Side-chain changes in a nanobody designed against ribosomal protein uL23

The target was bacterial large ribosomal subunit protein uL23: MDARDILIRPLITERTTELMAEGKYVFVVAKAANKIEISKAVSDIFKVKVESVNTVNVLGKVKRMGRSIGKRSDYKKAIVKLAAGETIEFFEA

The starting binder was a 115-residue nanobody: EVQLVESGGGLVQAGESLRLSCAASGSTAGIYRYGWYRQPPGKQREGVAAIYDGGYIMYAESVKGRFAISKANAKNTVYLQMNSLRPEDTAVYYCKVKTKTGSYWGQGTQVTVSS

The two are predicted to dock like this:
């Protein structure tokens, strides 16, 4: 699987921004991607050493909107811990 | 050392398009990230788009769907296609590249979008 197919986008929230201070970076990743593939993709793309990867499957929430029911898509996120001294530059403040 | 030259800026009307170019020269073999940043009048410089070696692309939320970054590897040139321009896109646009040893910035090119 190509690295650009593995890493979909960074996940930037108030919570994940706090994690960056701990050297942890969160990405939305391909559902089929495993920890080894994610680690290699991050290392290859950002030219950083990856210490560990944890993944979480996030189920889409079911929302009732008047007379209809909607569901957001499921997604997989990866929490990537970089080796000490490594950082990744994102755009979000 | 890497030298960057931006071009393609100018004055346009809202809704029009511009294409920025950034040509890299010098020690370009180590470049793994090309990026576009902008500094609106009276504001801090902010990221716009980036393309990594291997094709991974990132956009600022404010430009998604309107701007497209691309790279011509043989020319060491990165482009920013800016469509559906708005007055709030008015800024000096900067090219930035990263190597393992450092970052390099271009001189900036002015983009002005009038209503």
């Amino acid at each position: 699987m190509d690295a650009r197919d593995i890493l979909i986008r960074p996940l930037i929230t108030e919570r994940t921004t706090e994690l960056m201070a701990e050297g942890k970076y969160v990405f939305v990743v391909a559902k089929a991607a495993n920890k080894i593939e994610i680690s290699k993709a991050v290392s290859d793309i950002f030219k950083v050493k990856v210490e560990s990867v944890n993944t979480v499957n996030v189920l889409g929430k079911v929302k009732r909107m008047g007379r209809s029911i909607g569901k957001r898509s499921d997604y997989k996120k990866a929490i990537v811990k970089l080796a000490a001294g490594e950082t990744i530059e994102f755009f979000e403040a | 050392e890497v030298q960057l030259v931006e071009s393609g800026g100018g004055l346009v009307q809202a809704g029009e398009s511009l294409r920025l170019s950034c040509a890299a020269s010098g020690s370009t073999a180590g470049i793994y990230r090309y990026g576009w940043y902008r500094q609106p009048p009276g504001k801090q410089r902010e990221g716009v788009a980036a393309i990594y070696d291997g094709g991974y692309i990132m956009y600022a939320e404010s430009v998604k769907g309107r701007f497209a970054i691309s790279k011509a590897n043989a020319k060491n040139t990165v482009y920013l296609q800016m469509n559906s321009l708005r007055p709030e896109d008015t800024a000096v646009y900067y090219c930035k590249v990263k190597t393992k040893t450092g970052s390099y910035w271009g001189q900036g090119t002015q983009v002005t979008v009038s209503s």

The site combined nonpolar side chains with charged neighbours. From the binder's CDR2 loop, Tyr52 and Tyr56 lay against the target's helical Ile45 and Phe46, with Tyr56 also reaching Leu7. Binder Tyr37, Ala50 and Met58 gathered around target Phe91, and binder Tyr32 rested on target Lys47. Target Glu89 formed a hydrogen bond with binder Tyr37 and salt bridges with binder Arg33, Lys96 and Lys98.

All structures and binding effects were computed, not measured. Residues are numbered sequentially along each chain, without an antibody scheme. Each mutant was made from the best binder so far, called the reference, and compared with it.

(1) Changing Gly55 to Ser and Tyr56 to Pro greatly loosened the predicted grip on the target. Gly55 had grazed target Arg4, while Tyr56 had covered Leu7, Ile45 and Phe46. The mutant could not be placed reliably. Losing the ring and restricting the loop's backbone were both plausible causes.

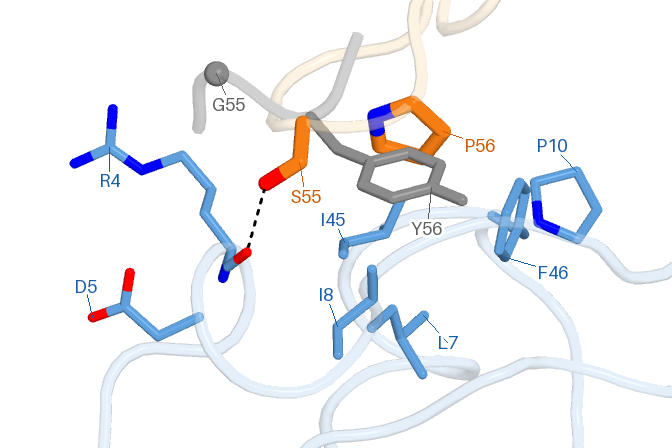
Gly55 to Ser and Tyr56 to Pro near target Arg4, Leu7, Ile45 and Phe46, with old side chains gray, new ones orange and target residues blue. Only one of the repeated predictions is pictured each time, with dashes for its possible hydrogen bonds; some don't hold up in repeat predictions, and the text doesn't count them.

(2) Ser103 to Asp came out ahead of the reference in the prediction and was carried forward. Neither residue at this CDR3 position made a lasting target contact. Elsewhere, binder Met58 gained contact with target Phe46 and binder Glu61 with target Ala93, while binder Lys98 lost its salt bridge. The benefit was presumably indirect.

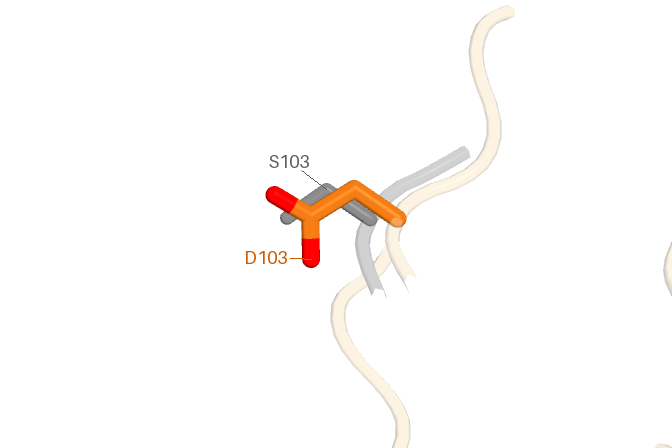
Ser103 to Asp, with no target residue near enough to draw.

(3) With Tyr32 changed to Trp, predicted affinity went down. The larger CDR1 ring stayed on target Lys47 and also reached Phe46, but binder Met58 lost a contact with target Pro10. Accommodating the indole may have cost some fit elsewhere.

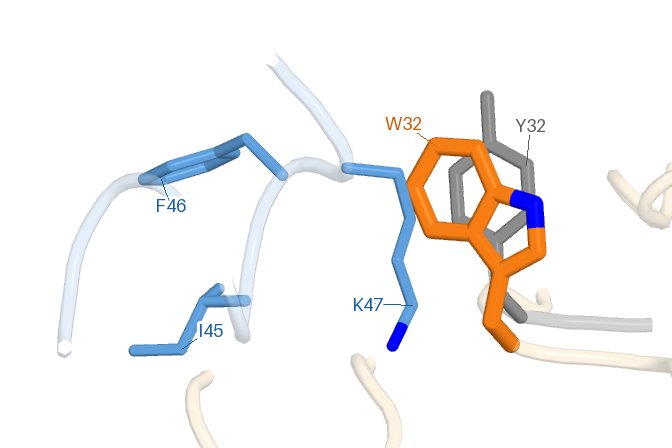
Tyr32 to Trp beside target Ile45, Phe46 and Lys47.

(4) For Tyr52 to Trp, the computed consequence was a large loss of binding. The tyrosine had fitted against target Ile45 and Phe46, whereas tryptophan yielded no dependable complex. Both are aromatic, so the position probably selected for size and shape too.

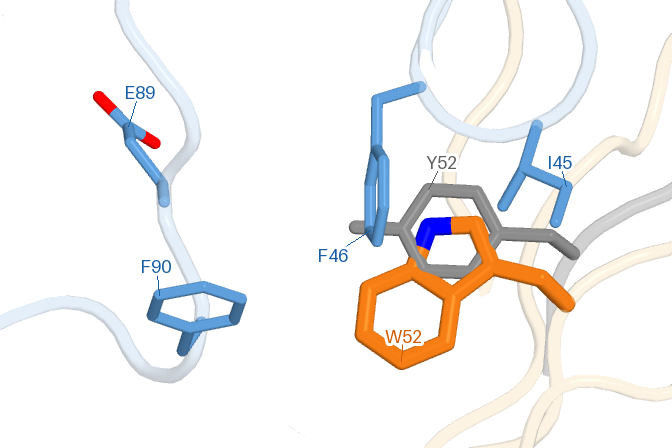
Tyr52 to Trp among target Ile45, Phe46, Glu89 and Phe90.

(5) Introducing Tyr32 to Asp and Tyr56 to Phe sharply weakened the modelled hold. The tyrosines had rested on target Lys47 and the Leu7, Ile45 and Phe46 patch respectively, and no clear binding geometry remained. One change removed a ring and the other only a hydroxyl, but this mutant could not separate their effects.

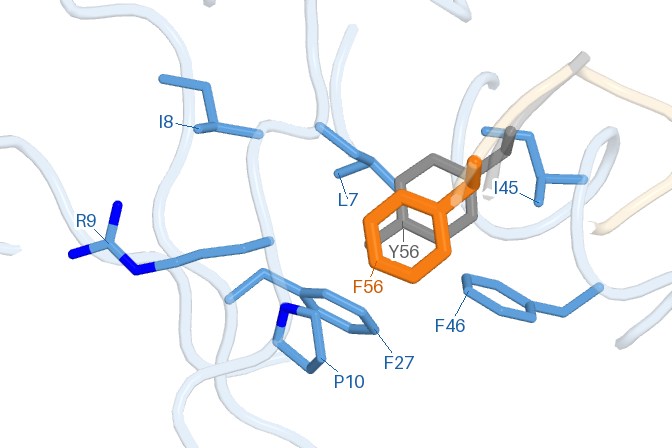
Tyr56 to Phe near target Leu7, Pro10, Ile45 and Phe46.

(6) Tyr32 to Asp alone was predicted to fall far behind the reference. Again no convincing complex formed, so this change sufficed to explain the preceding loss. Aspartate might in principle pair with target Lys47, but a broad ring against the lysine apparently mattered more than an opposite charge.

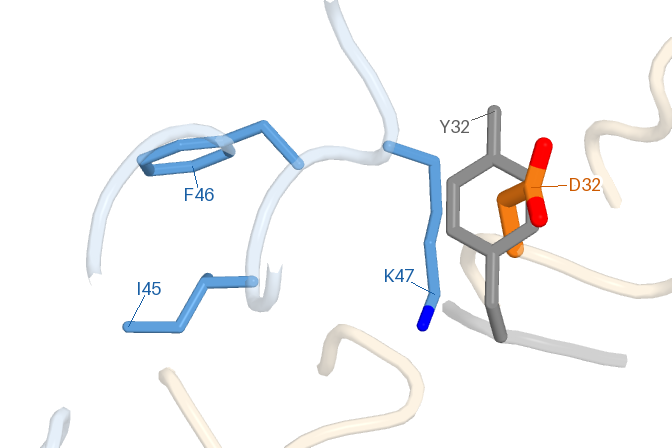
Tyr32 to Asp beside target Ile45, Phe46 and Lys47.

(7) With Arg33 changed to Ile and Tyr52 to Phe, expected affinity fell. The binder sat differently: Ile33 met target Phe46 where arginine had paired with Glu89, and Phe52 lay on target Pro10 instead of Ile45 and Phe46. The lost polar groups may have helped set the orientation, since they demand more specific partners than nonpolar groups do.

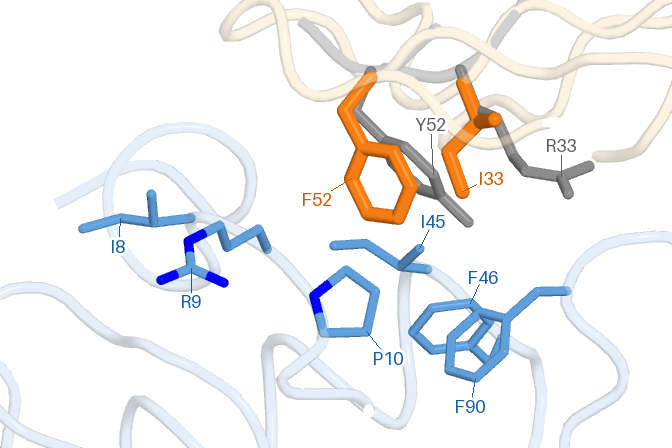
Arg33 to Ile and Tyr52 to Phe near target Pro10, Ile45 and Phe46, with the old binder laid onto the new pose.

(8) Gly55 to Asp with Ile57 to Leu made essentially no difference to computed binding, and the reference stood. Asp55 turned a glancing contact with target Arg4 into a salt bridge, but binder Gly54 lost its backbone hydrogen bond to that arginine. The two effects may have cancelled. Neither residue at position 57 engaged the target steadily.

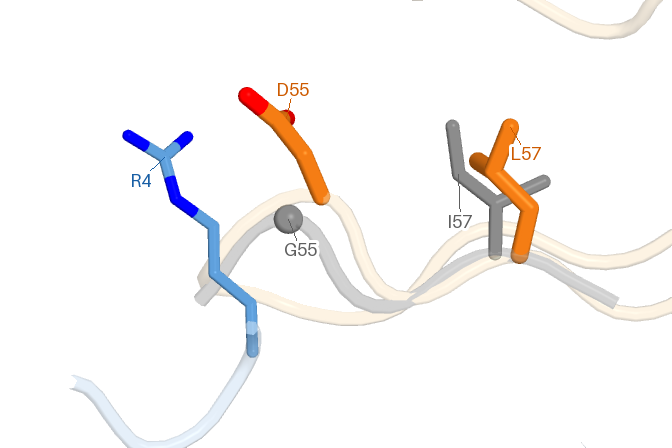
Gly55 to Asp and Ile57 to Leu, shown with target Arg4.

(9) Grafting Tyr52 to Arg and Tyr59 to Val onto the reference severely loosened its predicted grip. No trustworthy placement emerged. Tyr59 had only brushed target Phe91, so the likelier cause was a flexible, charged chain replacing the ring on target Ile45 and Phe46, although neither change was made alone.

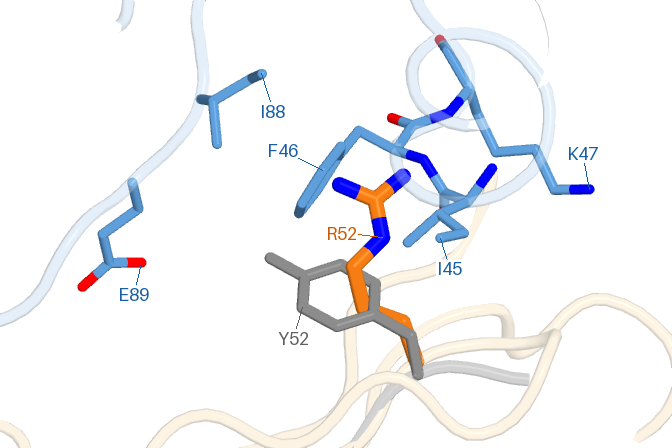
Tyr52 to Arg near target Ile45, Phe46 and Glu89, with the mutant laid onto the earlier pose.

(10) Tyr52 to Trp with Gly54 to Ser came out far behind in the calculation. In the reference, Tyr52 had lain on the target helix and the Gly54 backbone had bonded to target Arg4; the mutant's position was uncertain. Trp52 alone had done similar damage, so little could be learned about serine.

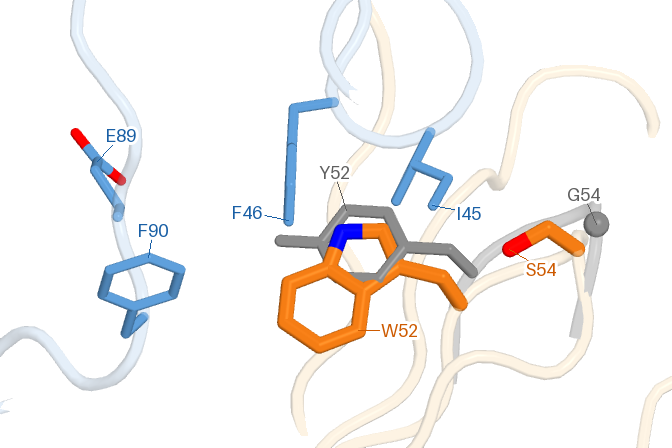
Tyr52 to Trp and Gly54 to Ser, shown with target Ile45, Phe46, Glu89 and Phe90.

(11) With Gly54 changed to Tyr and Ile57 to Leu, predicted affinity rose, and both changes entered the reference. In place of the backbone bond to target Arg4, Tyr54 spread over target Ala3, Asp44 and Ile45. Binder Asp53 gained a salt bridge to target Lys47, while binder Lys96 lost its bridge to Glu89. The wider CDR2 contact plausibly helped, though Leu57, still without a steady partner, could have contributed indirectly.

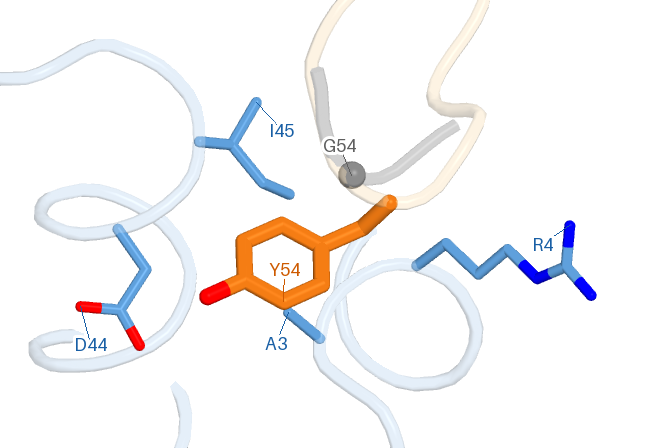
Gly54 to Tyr beside target Ala3, Arg4, Asp44 and Ile45.

(12) For Tyr56 to Leu, the modelled result was a large loss of binding. The complex could no longer be defined with confidence. Leucine is hydrophobic, but its shorter, branched side chain probably could not span target Leu7, Ile45 and Phe46 as the flat ring had.

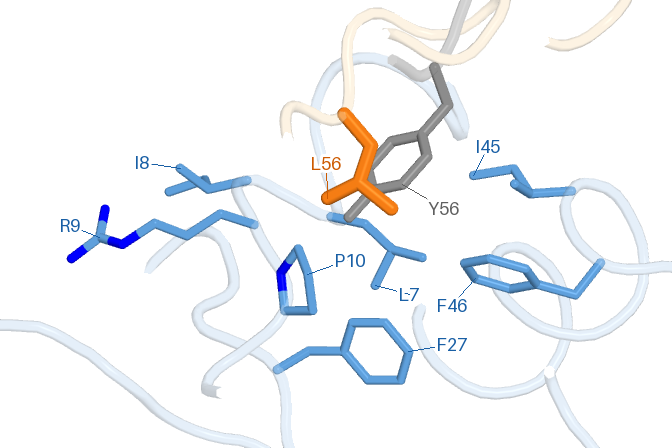
Tyr56 to Leu near target Leu7, Pro10, Ile45 and Phe46.

(13) Changing Tyr32 to Val and Tyr52 to Arg greatly weakened the expected hold. The rings that had met target Lys47, Ile45 and Phe46 were gone, and no reliable arrangement replaced them. Given the earlier losses at both positions, either change could have been responsible.

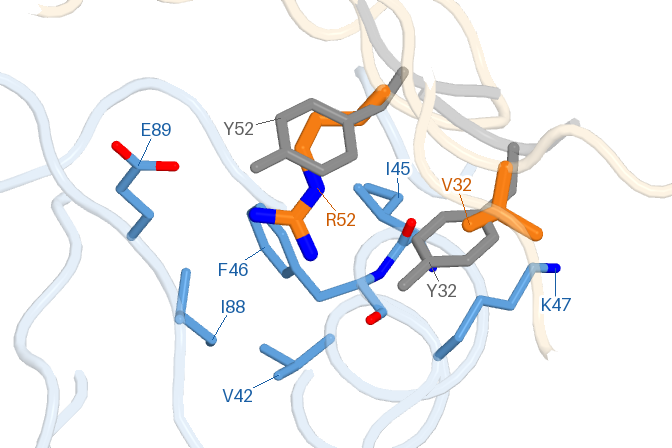
Tyr32 to Val and Tyr52 to Arg near target Ile45, Phe46 and Lys47, with the mutant laid onto the earlier pose.

(14) Tyr32 to Trp with Tyr54 to Ser was predicted to outperform the reference, and replaced it. Trp32 added target Phe46 to the existing Lys47 contact. Ser54 gave up the tyrosine's packing and restored the backbone hydrogen bond to target Arg4. Because Trp32 had been unfavourable in mutant 3, its value may have depended on the CDR2 sequence, but neither change could be credited alone.

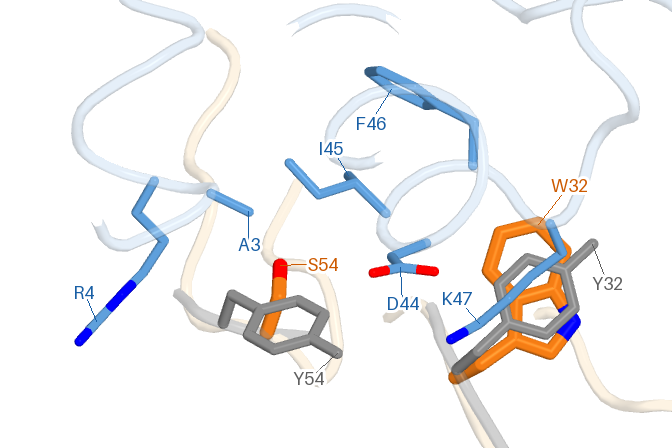
Tyr32 to Trp and Tyr54 to Ser near target Arg4, Ile45, Phe46 and Lys47.

(15) With Ser54 changed to Tyr and Met58 to Val, computed affinity dropped steeply. The binder shifted, and Tyr54 lay on target Arg4, Leu7 and Ile45 while bonding to the Ile8 backbone. Methionine had reached target Pro10, Phe46, Phe90 and Phe91, but valine retained only Phe91. Binder Arg33 and Tyr52 found new bonds to the target backbone, yet target Glu89 lost its salt bridge to Arg33 and its hydrogen bond to Tyr37, and binder Trp32 left Lys47. Methionine's reach may have helped keep the interface aligned.

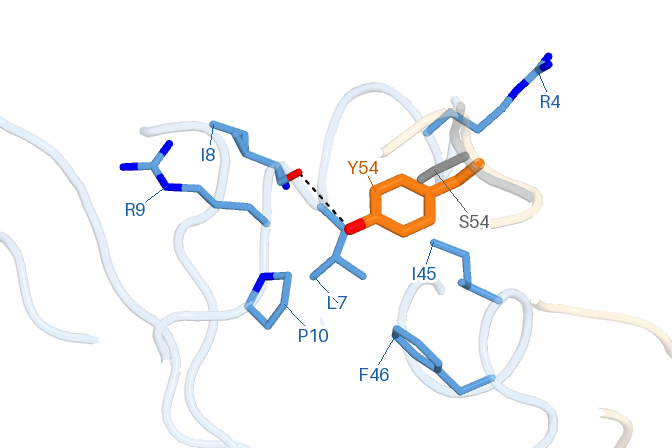
Ser54 to Tyr near target Arg4, Leu7, Ile8 and Ile45, with the old binder laid onto the new pose.

(16) Ser54 to Asp with Tyr59 to Asp brought a large predicted loss of binding. The original residues had offered a backbone bond to target Arg4 and a light touch on Phe91, and the mutant had no well-defined placement. Those modest contacts did not explain so large an effect; added negative charge may have disturbed CDR2.

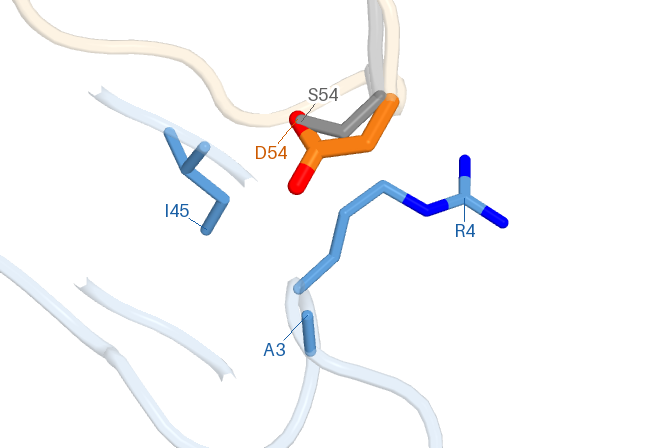
Ser54 to Asp near target Ala3, Arg4 and Ile45, with the mutant laid onto the earlier pose.

(17) Introducing Trp32 to Ile and Ser54 to Tyr made the modelled grip much looser. Ile32 kept target Lys47 but lost Phe46. Tyr54 exchanged the Arg4 bond for target Ala3, Asp44 and Ile45, and binder Arg33 gained packing on target Glu89. Tyr54 had made the same contacts in the favourable mutant 11, which pointed to the missing ring at position 32.

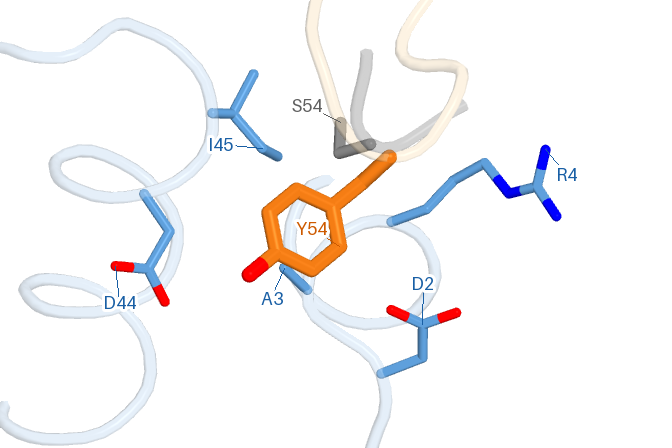
Ser54 to Tyr beside target Ala3, Arg4, Asp44 and Ile45.

(18) Trp32 to Thr with Tyr52 to Phe trailed far behind the reference in the prediction. The original pair had covered target Ile45, Phe46 and Lys47, and the mutant gave no credible complex. Threonine was probably too small, though the missing hydroxyl at position 52 may also have mattered.

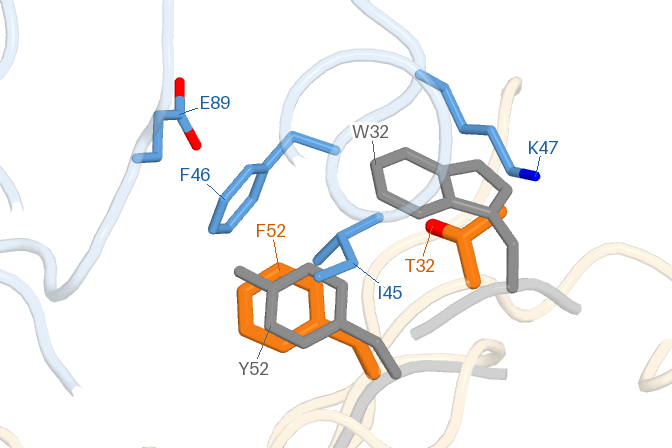
Trp32 to Thr and Tyr52 to Phe near target Ile45, Phe46, Lys47 and Glu89.

The best design overall was mutant 14: EVQLVESGGGLVQAGESLRLSCAASGSTAGIWRYGWYRQPPGKQREGVAAIYDSGYLMYAESVKGRFAISKANAKNTVYLQMNSLRPEDTAVYYCKVKTKTGDYWGQGTQVTVSS

It carried Tyr32 to Trp, Gly54 to Ser, Ile57 to Leu and Ser103 to Asp, and was predicted to bind far better than the start. Its interface was modelled with confidence, although binder Lys64 lay near the like-charged target Arg9.

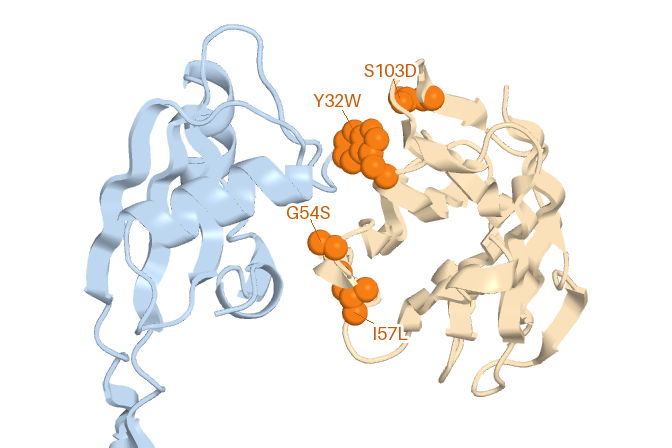
The whole final complex, with the target pale blue, the binder pale orange and side chains that differ from the start as orange spheres.

The predictions favoured aromatic cover over target Leu7, Ile45, Phe46 and Lys47, supplied by tyrosines at binder positions 52 and 56 and by tyrosine or, depending on context, tryptophan at 32. The best design also kept the long, flexible Met58 among target Pro10, Phe46, Phe90 and Phe91, with binder Ala50 and Tyr37 on Phe91. Its polar anchors joined binder Arg33 and Tyr37 to target Glu89, Asp53 to target Lys47, and the Ser54 backbone to target Arg4.

The clearest changes to avoid were aspartate at 32, tryptophan at 52 and leucine at 56. Other nonaromatic residues at 32, arginine or phenylalanine at 52, and replacements of Arg33, Met58 or Tyr59 were also disfavoured, though seen only in pairs. In these models, new contacts were of little use when they came with a displaced binder or the loss of a central ring.